# Reading an antibody interface with ribosomal protein bS16

Our starting design is an antibody Fv that sits against bS16, a protein of the bacterial small ribosomal subunit, through both of its chains.

The target: MTVIRLTRMGRKKRPFYRIAVTDSRKRRDGGWIELIGYYNPMTKELQVDNERVDYWVGVGAQLSDRVKKITGR

The starting design: VH: EVQLLESGGGLVQPGGSLRLSCAASGFTLSDYSMAWVRQAPGKGLEWVSRIGVVTGYGHYADSVKGRFTISRDNSKNTLYLQMNSLRAEDTAVYYCAGSDDRPGDYEGYGEWGPFHHWGQGTLVTVSS VL: DIQMTQSPSSLSASVGDRVTITCRASQSVFFFLAWYQQKPGKAPKLLIYKASNLHTGVPSRFSGSGSGTEFSLTISGLQPDDFATYYCQQTVNSRTTFGQGTKVEIK

Modelled complex:
Amino acid sequence: MTVIRLTRMGRKKRPFYRIAVTDSRKRRDGGWIELIGYYNPMTKELQVDNERVDYWVGVGAQLSDRVKKITGR
Amino acid sequence: EVQLLESGGGLVQPGGSLRLSCAASGFTLSDYSMAWVRQAPGKGLEWVSRIGVVTGYGHYADSVKGRFTISRDNSKNTLYLQMNSLRAEDTAVYYCAGSDDRPGDYEGYGEWGPFHHWGQGTLVTVSS
Amino acid sequence: DIQMTQSPSSLSASVGDRVTITCRASQSVFFFLAWYQQKPGKAPKLLIYKASNLHTGVPSRFSGSGSGTEFSLTISGLQPDDFATYYCQQTVNSRTTFGQGTKVEIK
């Protein structure tokens, strides 16, 4: 199963996230397939490769609830 | 020590094709983010293409999309750039570049750079 | 695509001077900004990554700062080896882009 989800890269109290295509059967930090963006929850700044999101969704990838929320999908 | 060696540049007429090669030594090319960056004579750096580490998917600058194809051959530890329908404005030194940041590194960039390693470049001249 | 604009396009300076080069992004690149040095006939050399981190082997007279859309590279105590062209690069997305370059010339 392929999931587009946030993977944490900041400190516990200052989270910063990658938006990544992953294999949902693997650990949160494993099964990494493609980097498609970044999200800073403190500032709400978002960078996402919408073309790659569209591709992966089109081939059956699921968006996590957080990714749906921040991308408006 | 990481070494990147480009080859395949030369003089070609508009509308022609060339294939550039980048032979890597000192590291396994498929484990790292790789790209092509070009520099026209007297001009600045322009990113051309990069290849997805896991997927092998090519990303391209708008100026070359549809004409250029990035690929790699892991058994030869070599990155390629197939350049078709060449134009005078494609005239440049073409660099192979690589990043030490790996996919999945918690503290790294992932697969988008920066570029820690560069070849010395190969010149492509497109003219009649 | 994210436009990266450097200022100035060129500058003249003397050995020992402090120089600052700025880089502005058309939209936020967070901290994902790198700086390169290039000398004529040579490939670029990485100086700074993540806006402020010195790459291995780079002299401490180089420093970087900034986040979001505005960044700077500072050379404190300019040396003869530092006369070169400098480029910023955003690495926030797969379609990475470079600034147009800043040439630092001897006065």

Every structure and binding outcome here comes from computation, with no experiment behind it. Numbering runs sequentially along each chain. Antibody residues always carry VH or VL, and unlabelled residues belong to the target.

CDR-H3 lies across the target's strands and loops. It hydrogen-bonds to R18, G10, L35 and Y38, while VH W112 rests along L35 to Y38. In CDR-H2, VH V54 touches I33 and VH Y57 meets R52. From the light chain, VL F30 and VL F32 press against the patch around F16 and Y38.

We compare each mutant with the reference, meaning the best design so far.

## VH G104->D

The predicted binding outcome for VH G104->D, compared with the starting design, is a loss. This CDR-H3 glycine only grazes W32, yet with aspartate the complex cannot be placed reliably. A negative charge may be unwelcome here, though we have no dependable new contacts to test that idea. We keep the glycine.

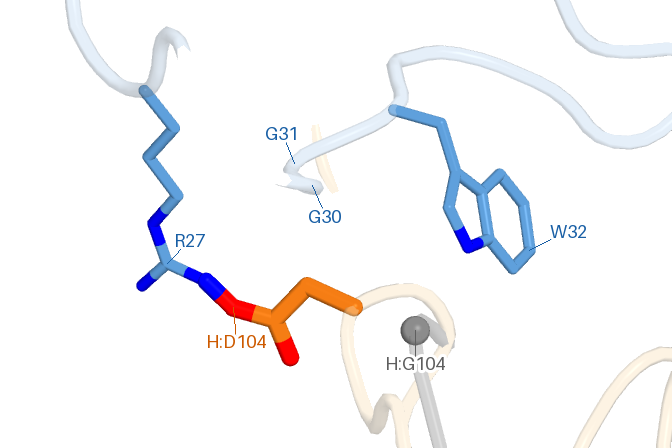
VH G104->D beside target R27, G30, G31 and W32, with the old side chain gray, the new one orange and target residues blue. Only one of the repeated predictions is pictured each time, with dashes for its possible hydrogen bonds; a bond that most other predictions lack is treated as absent in the text.

## VH D105->L

For predicted binding, VH D105->L is inconsequential. The CDR-H3 aspartate bonds to R18 through its backbone. Leucine holds no lasting contact, and VH W112 slips away from I36 and G37. The interface apparently absorbs these losses, but nothing is gained, so the reference stands.

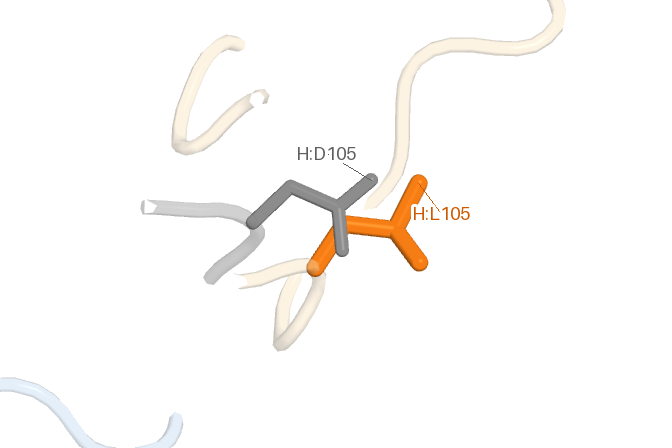
VH D105->L, with no target residue near enough to draw.

## VH Y57->V

After VH Y57->V, the binder is predicted to bind far more loosely. The CDR-H2 tyrosine lies against R52, on a target helix, and an aromatic ring is a good partner for arginine's flat, charged end. Valine has neither the ring nor the reach, which may be why no trustworthy pose emerges. Tyrosine stays.

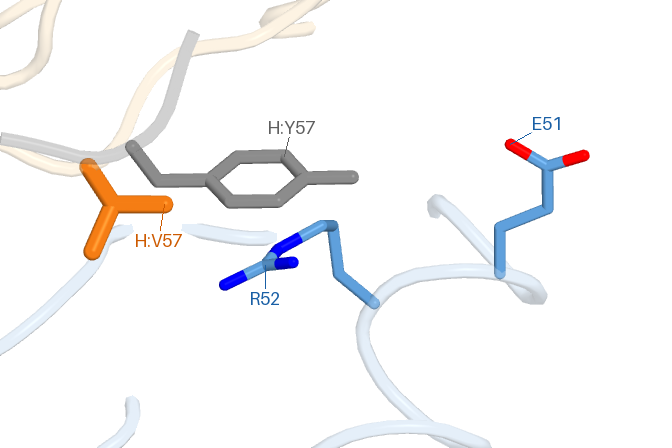
VH Y57->V near target E51 and R52.

## VH P103->L

The VH P103->L mutant shows essentially unchanged predicted binding. Proline in CDR-H3 leans on W32, whereas leucine finds no stable partner. Elsewhere, VH W112 trades Y38 for R18, and CDR-L1 gives up contacts with E45 while picking up Y38 and G10. These exchanges seem to balance, and we keep the proline.

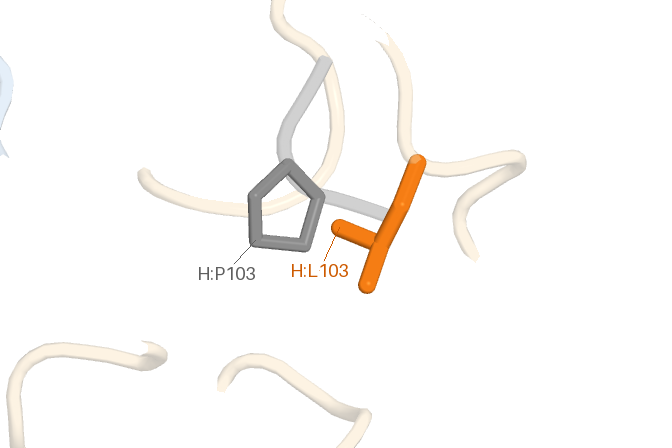
VH P103->L, with the old binder laid onto the new pose and no target residue close enough to show.

## VH V54->R

For VH V54->R, the computed outcome against the reference is a gain. Valine in CDR-H2 simply touches I33. Arginine lies against W32 and hydrogen-bonds to the backbone of G30 and W32, while neighbouring VH T55 settles onto I33 and E34.

A long side chain tipped with hydrogen-bond donors suits exposed backbone carbonyls, and that plausibly outweighs the loss of the bond from VH G108 to R18. This mutant becomes the reference.

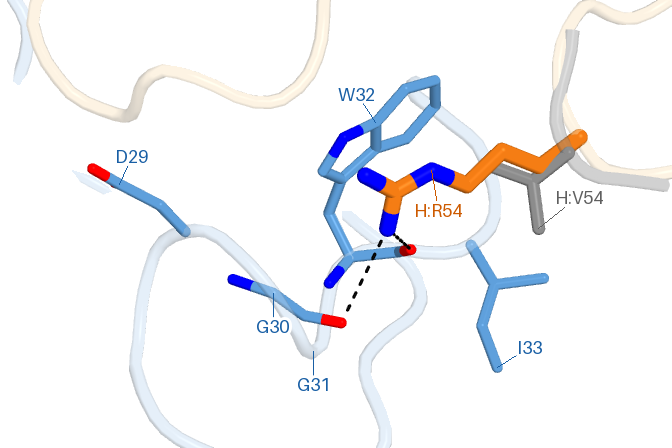
VH V54->R alongside target D29, G30, G31, W32 and I33.

## VH E107->D

As far as modelled binding goes, VH E107->D makes no real difference. Neither acid holds a steady contact from this CDR-H3 position, so shortening the side chain has little to disturb. The backbone of VH G108 regains its bond to R18 without evident benefit. Glutamate remains.

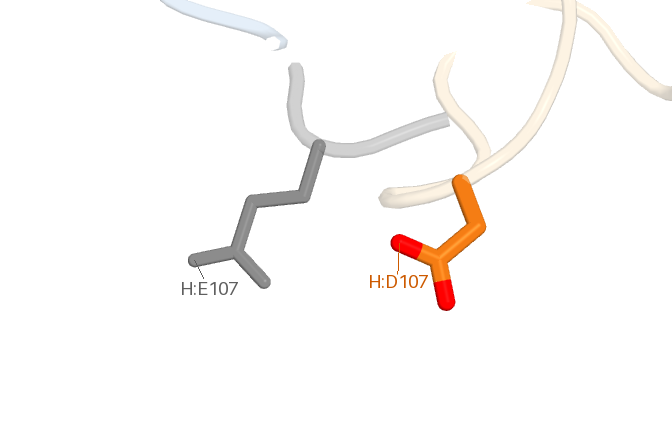
VH E107->D, with the old binder superposed on the new pose and no target residue within drawing range.

## VL N93->S

With VL N93->S, the binder is expected to bind more loosely. The CDR-L3 asparagine just brushes Q47, and serine brushes Y38 and Q47, so little changes locally.

The whole pose moves, however. CDR-L1 gains contacts with Y38, E45 and G10, while VH V53 and VH R54 leave W32, and VH H59 leaves R52. The cost probably lies in that loosened CDR-H2, and we retain asparagine.

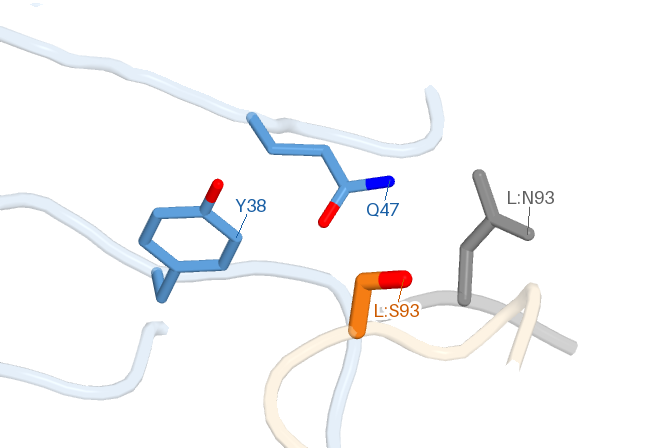
VL N93->S next to target Y38 and Q47.

## VH R54->H

The VH R54->H mutant shows poorer predicted binding. Histidine rests on W32 and I33, but arginine's hydrogen bonds to the G30 and W32 backbone are gone. Both valine and histidine offer packing without those bonds, so arginine's reach and donors look like the source of its advantage. Arginine stays.

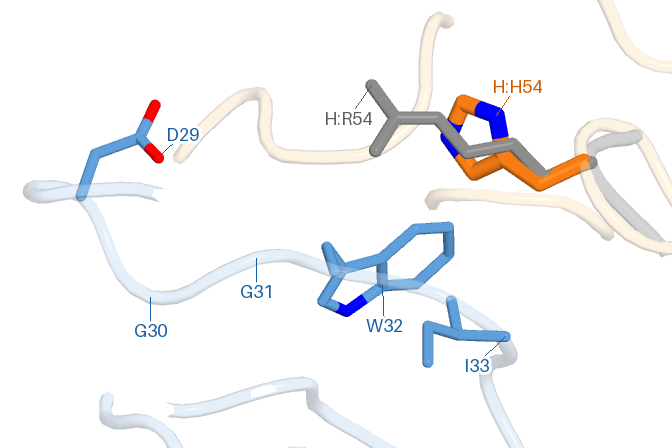
VH R54->H beside target D29, G30, G31, W32 and I33.

## VH H59->D

The predicted outcome for VH H59->D is a large loss relative to the reference. In CDR-H2, this histidine joins VH Y57 against R52. You might expect aspartate to pair with that arginine, but the mutant has no reliable pose. Losing the ring may matter, as may bringing an acid near E34 and D49. We keep histidine.

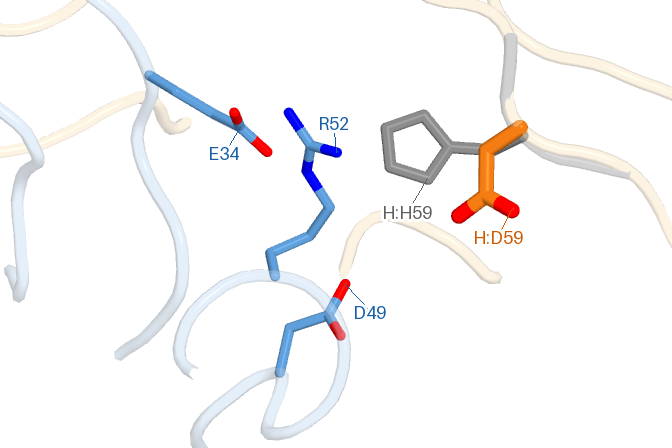
VH H59->D, laid onto the earlier design's pose, with target E34, D49 and R52.

## VH G104->F

For expected binding, VH G104->F is neutral. In the present reference, the glycine skims R18 and D29. Phenylalanine nestles against W32, E34 and L35, but VH E111 loses its packing on W32 and its bond to the L35 backbone, so one set of contacts seems to displace another.

Since this large ring fits, size is an unlikely explanation for the aspartate result, although that mutant had a different parent. Glycine stays.

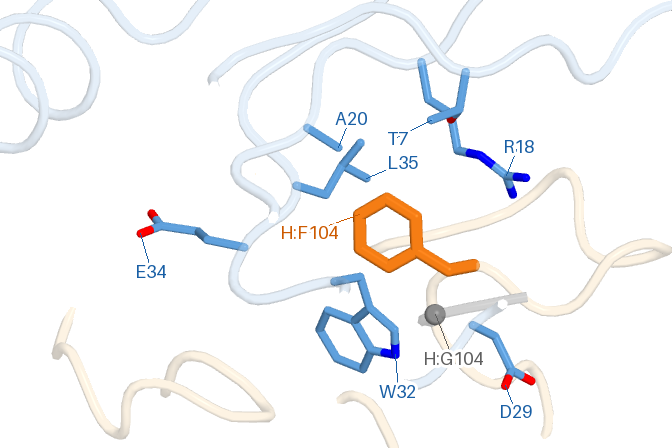
VH G104->F among target T7, R18, A20, D29, W32, E34 and L35.

## VL Q27->N

After VL Q27->N, the binder is predicted to bind as before. The CDR-L1 glutamine hydrogen-bonds to Q47, and the shorter asparagine makes no persistent contact. Water can often stand in for such a polar partner, which may be why the bond is dispensable. The reference is unchanged.

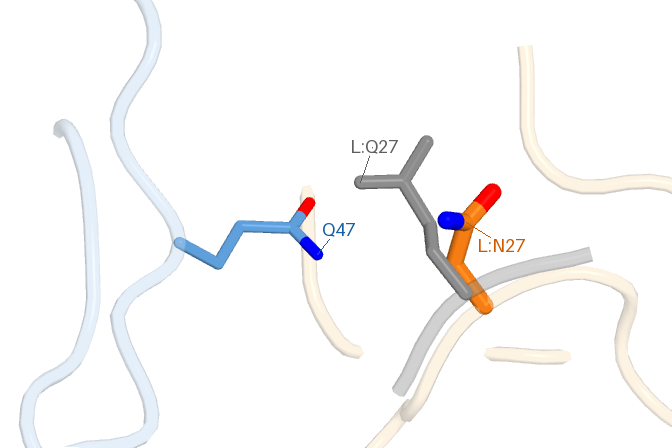
VL Q27->N near target Q47.

## VH D105->E

The VH D105->E mutant shows about the same computed binding. Glutamate preserves the backbone bond to R18, and VL S28 adds some packing on E45. With leucine also tolerated, the side chain here appears to matter little. We carry aspartate forward.

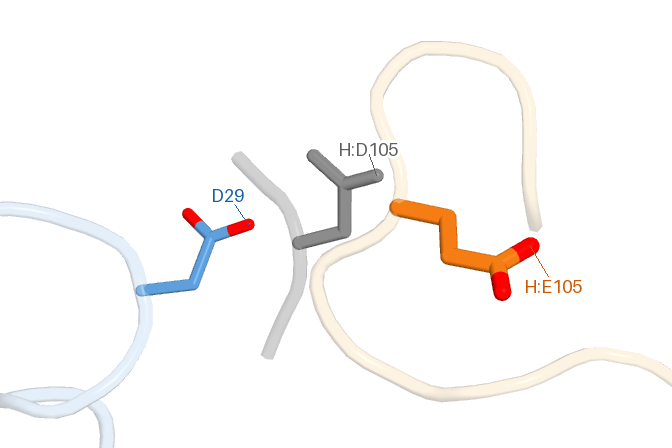
VH D105->E near target D29.

## VH G108->D

Set against the reference, VH G108->D is a predicted loss. The CDR-H3 glycine lightly touches M9 and R18. Aspartate presses on G10 and hydrogen-bonds to its backbone, but the bond from VH D105 to R18 disappears.

That bond also vanishes harmlessly with VH D105->L, so it is an incomplete explanation. The loop may need glycine's small size or flexibility, and we keep it.

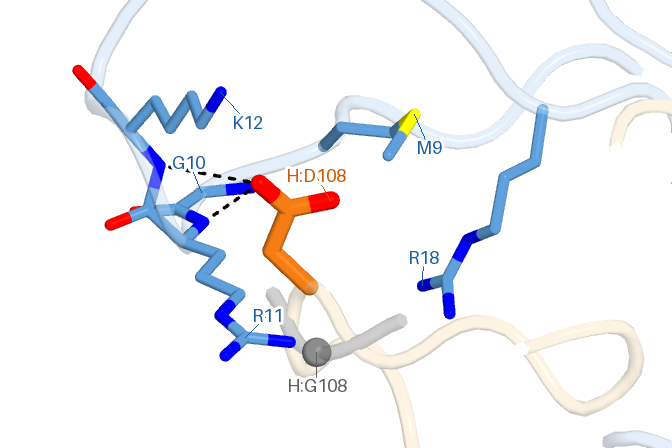
VH G108->D with target M9, G10, R11, K12 and R18.

## VL F32->Y

For predicted binding, VL F32->Y is harmful. Both rings sit against F16 and Y38 from CDR-L1. Farther away, VH R54 gains a bond to the D29 backbone, while VH E111 loses both its bond and its packing at L35. The added hydroxyl may fit this greasy patch poorly, though the local contacts do not show why. Phenylalanine stays.

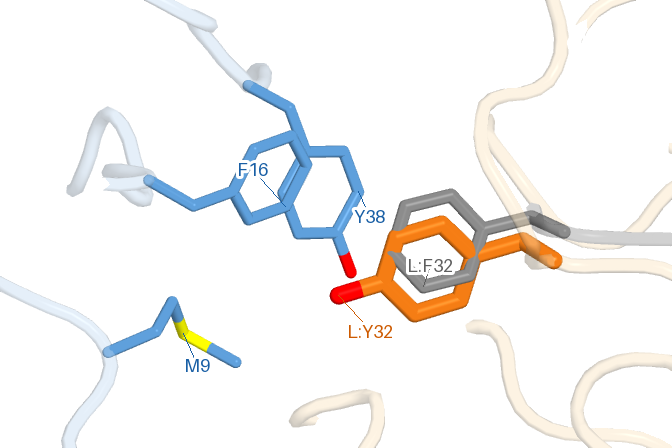
VL F32->Y against target M9, F16 and Y38.

## VH Y57->R

After VH Y57->R, the binder is expected to bind much more loosely. The replacement puts a positive charge where tyrosine meets R52, and no credible pose results. Repulsion could contribute, but neutral valine also fares very badly, so the missing aromatic ring is the simpler shared explanation. We retain tyrosine.

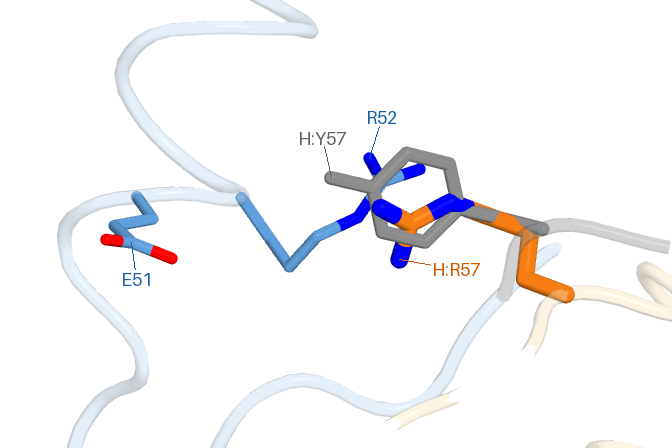
VH Y57->R beside target E51 and R52.

## VL F30->M

The VL F30->M mutant shows far better predicted binding. From CDR-L1, phenylalanine touches F16, Y38, N40, E45, L46 and Q47, and methionine keeps all of these except N40.

The other changes are spread across the interface. VL F31 reaches M9, VH E107 forms a salt bridge with R11, and the VH G108 backbone bonds to R18 again. Meanwhile, VL Q27 loses its bond to Q47 and VL V92 leaves Y38. A slimmer, flexible side chain plausibly fills the same site while letting both chains seat better. This mutant becomes the reference.

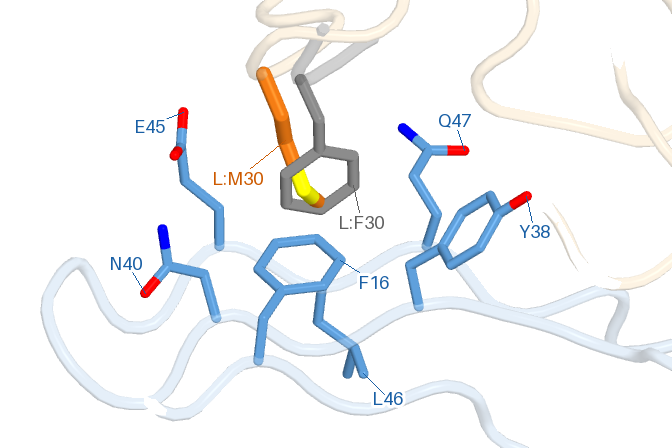
VL F30->M amid target F16, Y38, N40, E45, L46 and Q47.

## What bS16 asks of a binder

The best design carries VH V54->R and VL F30->M, and is predicted to bind far better than the start, with a confidently modelled interface.

Its sequence: VH: EVQLLESGGGLVQPGGSLRLSCAASGFTLSDYSMAWVRQAPGKGLEWVSRIGVRTGYGHYADSVKGRFTISRDNSKNTLYLQMNSLRAEDTAVYYCAGSDDRPGDYEGYGEWGPFHHWGQGTLVTVSS VL: DIQMTQSPSSLSASVGDRVTITCRASQSVMFFLAWYQQKPGKAPKLLIYKASNLHTGVPSRFSGSGSGTEFSLTISGLQPDDFATYYCQQTVNSRTTFGQGTKVEIK

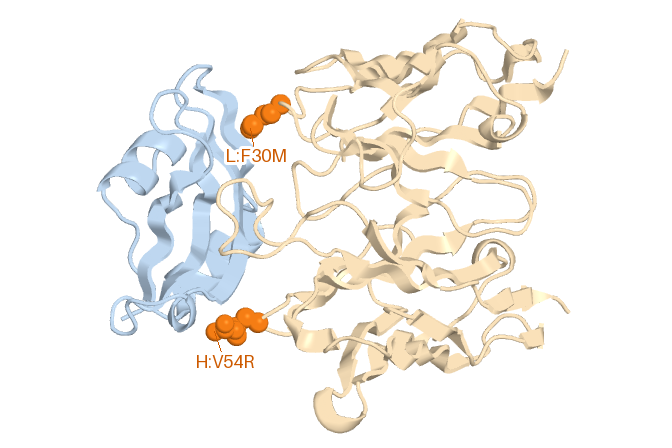
The whole final complex, with the target pale blue, the binder pale orange and side chains that differ from the start as orange spheres.

The predictions favor rings against R52, namely VH Y57 and VH H59, and a long hydrogen-bond donor, VH R54, reaching the backbone of G30 and W32. On the patch around M9, F16 and Y38, they favor hydrophobic side chains, with flexible methionine at VL 30 and phenylalanine at VL 32.

Between those sites, CDR-H3 supplies hydrogen bonds involving backbone atoms at G10, R18, L35 and Y38, along with the broad ring of VH W112 and the salt bridge from VH E107 to R11. Several of these positions go untested, so their importance is inferred from the model alone. VH P103, VH D105 and VL Q27 tolerate the replacements tried.

The predictions disfavor stripping the rings from beside R52, shortening VH R54, adding a hydroxyl at VL 32, or putting serine at VL 93. They also warn against aspartate at VH 59, VH 104 or VH 108: even with arginines nearby, this target does not automatically reward an added acid.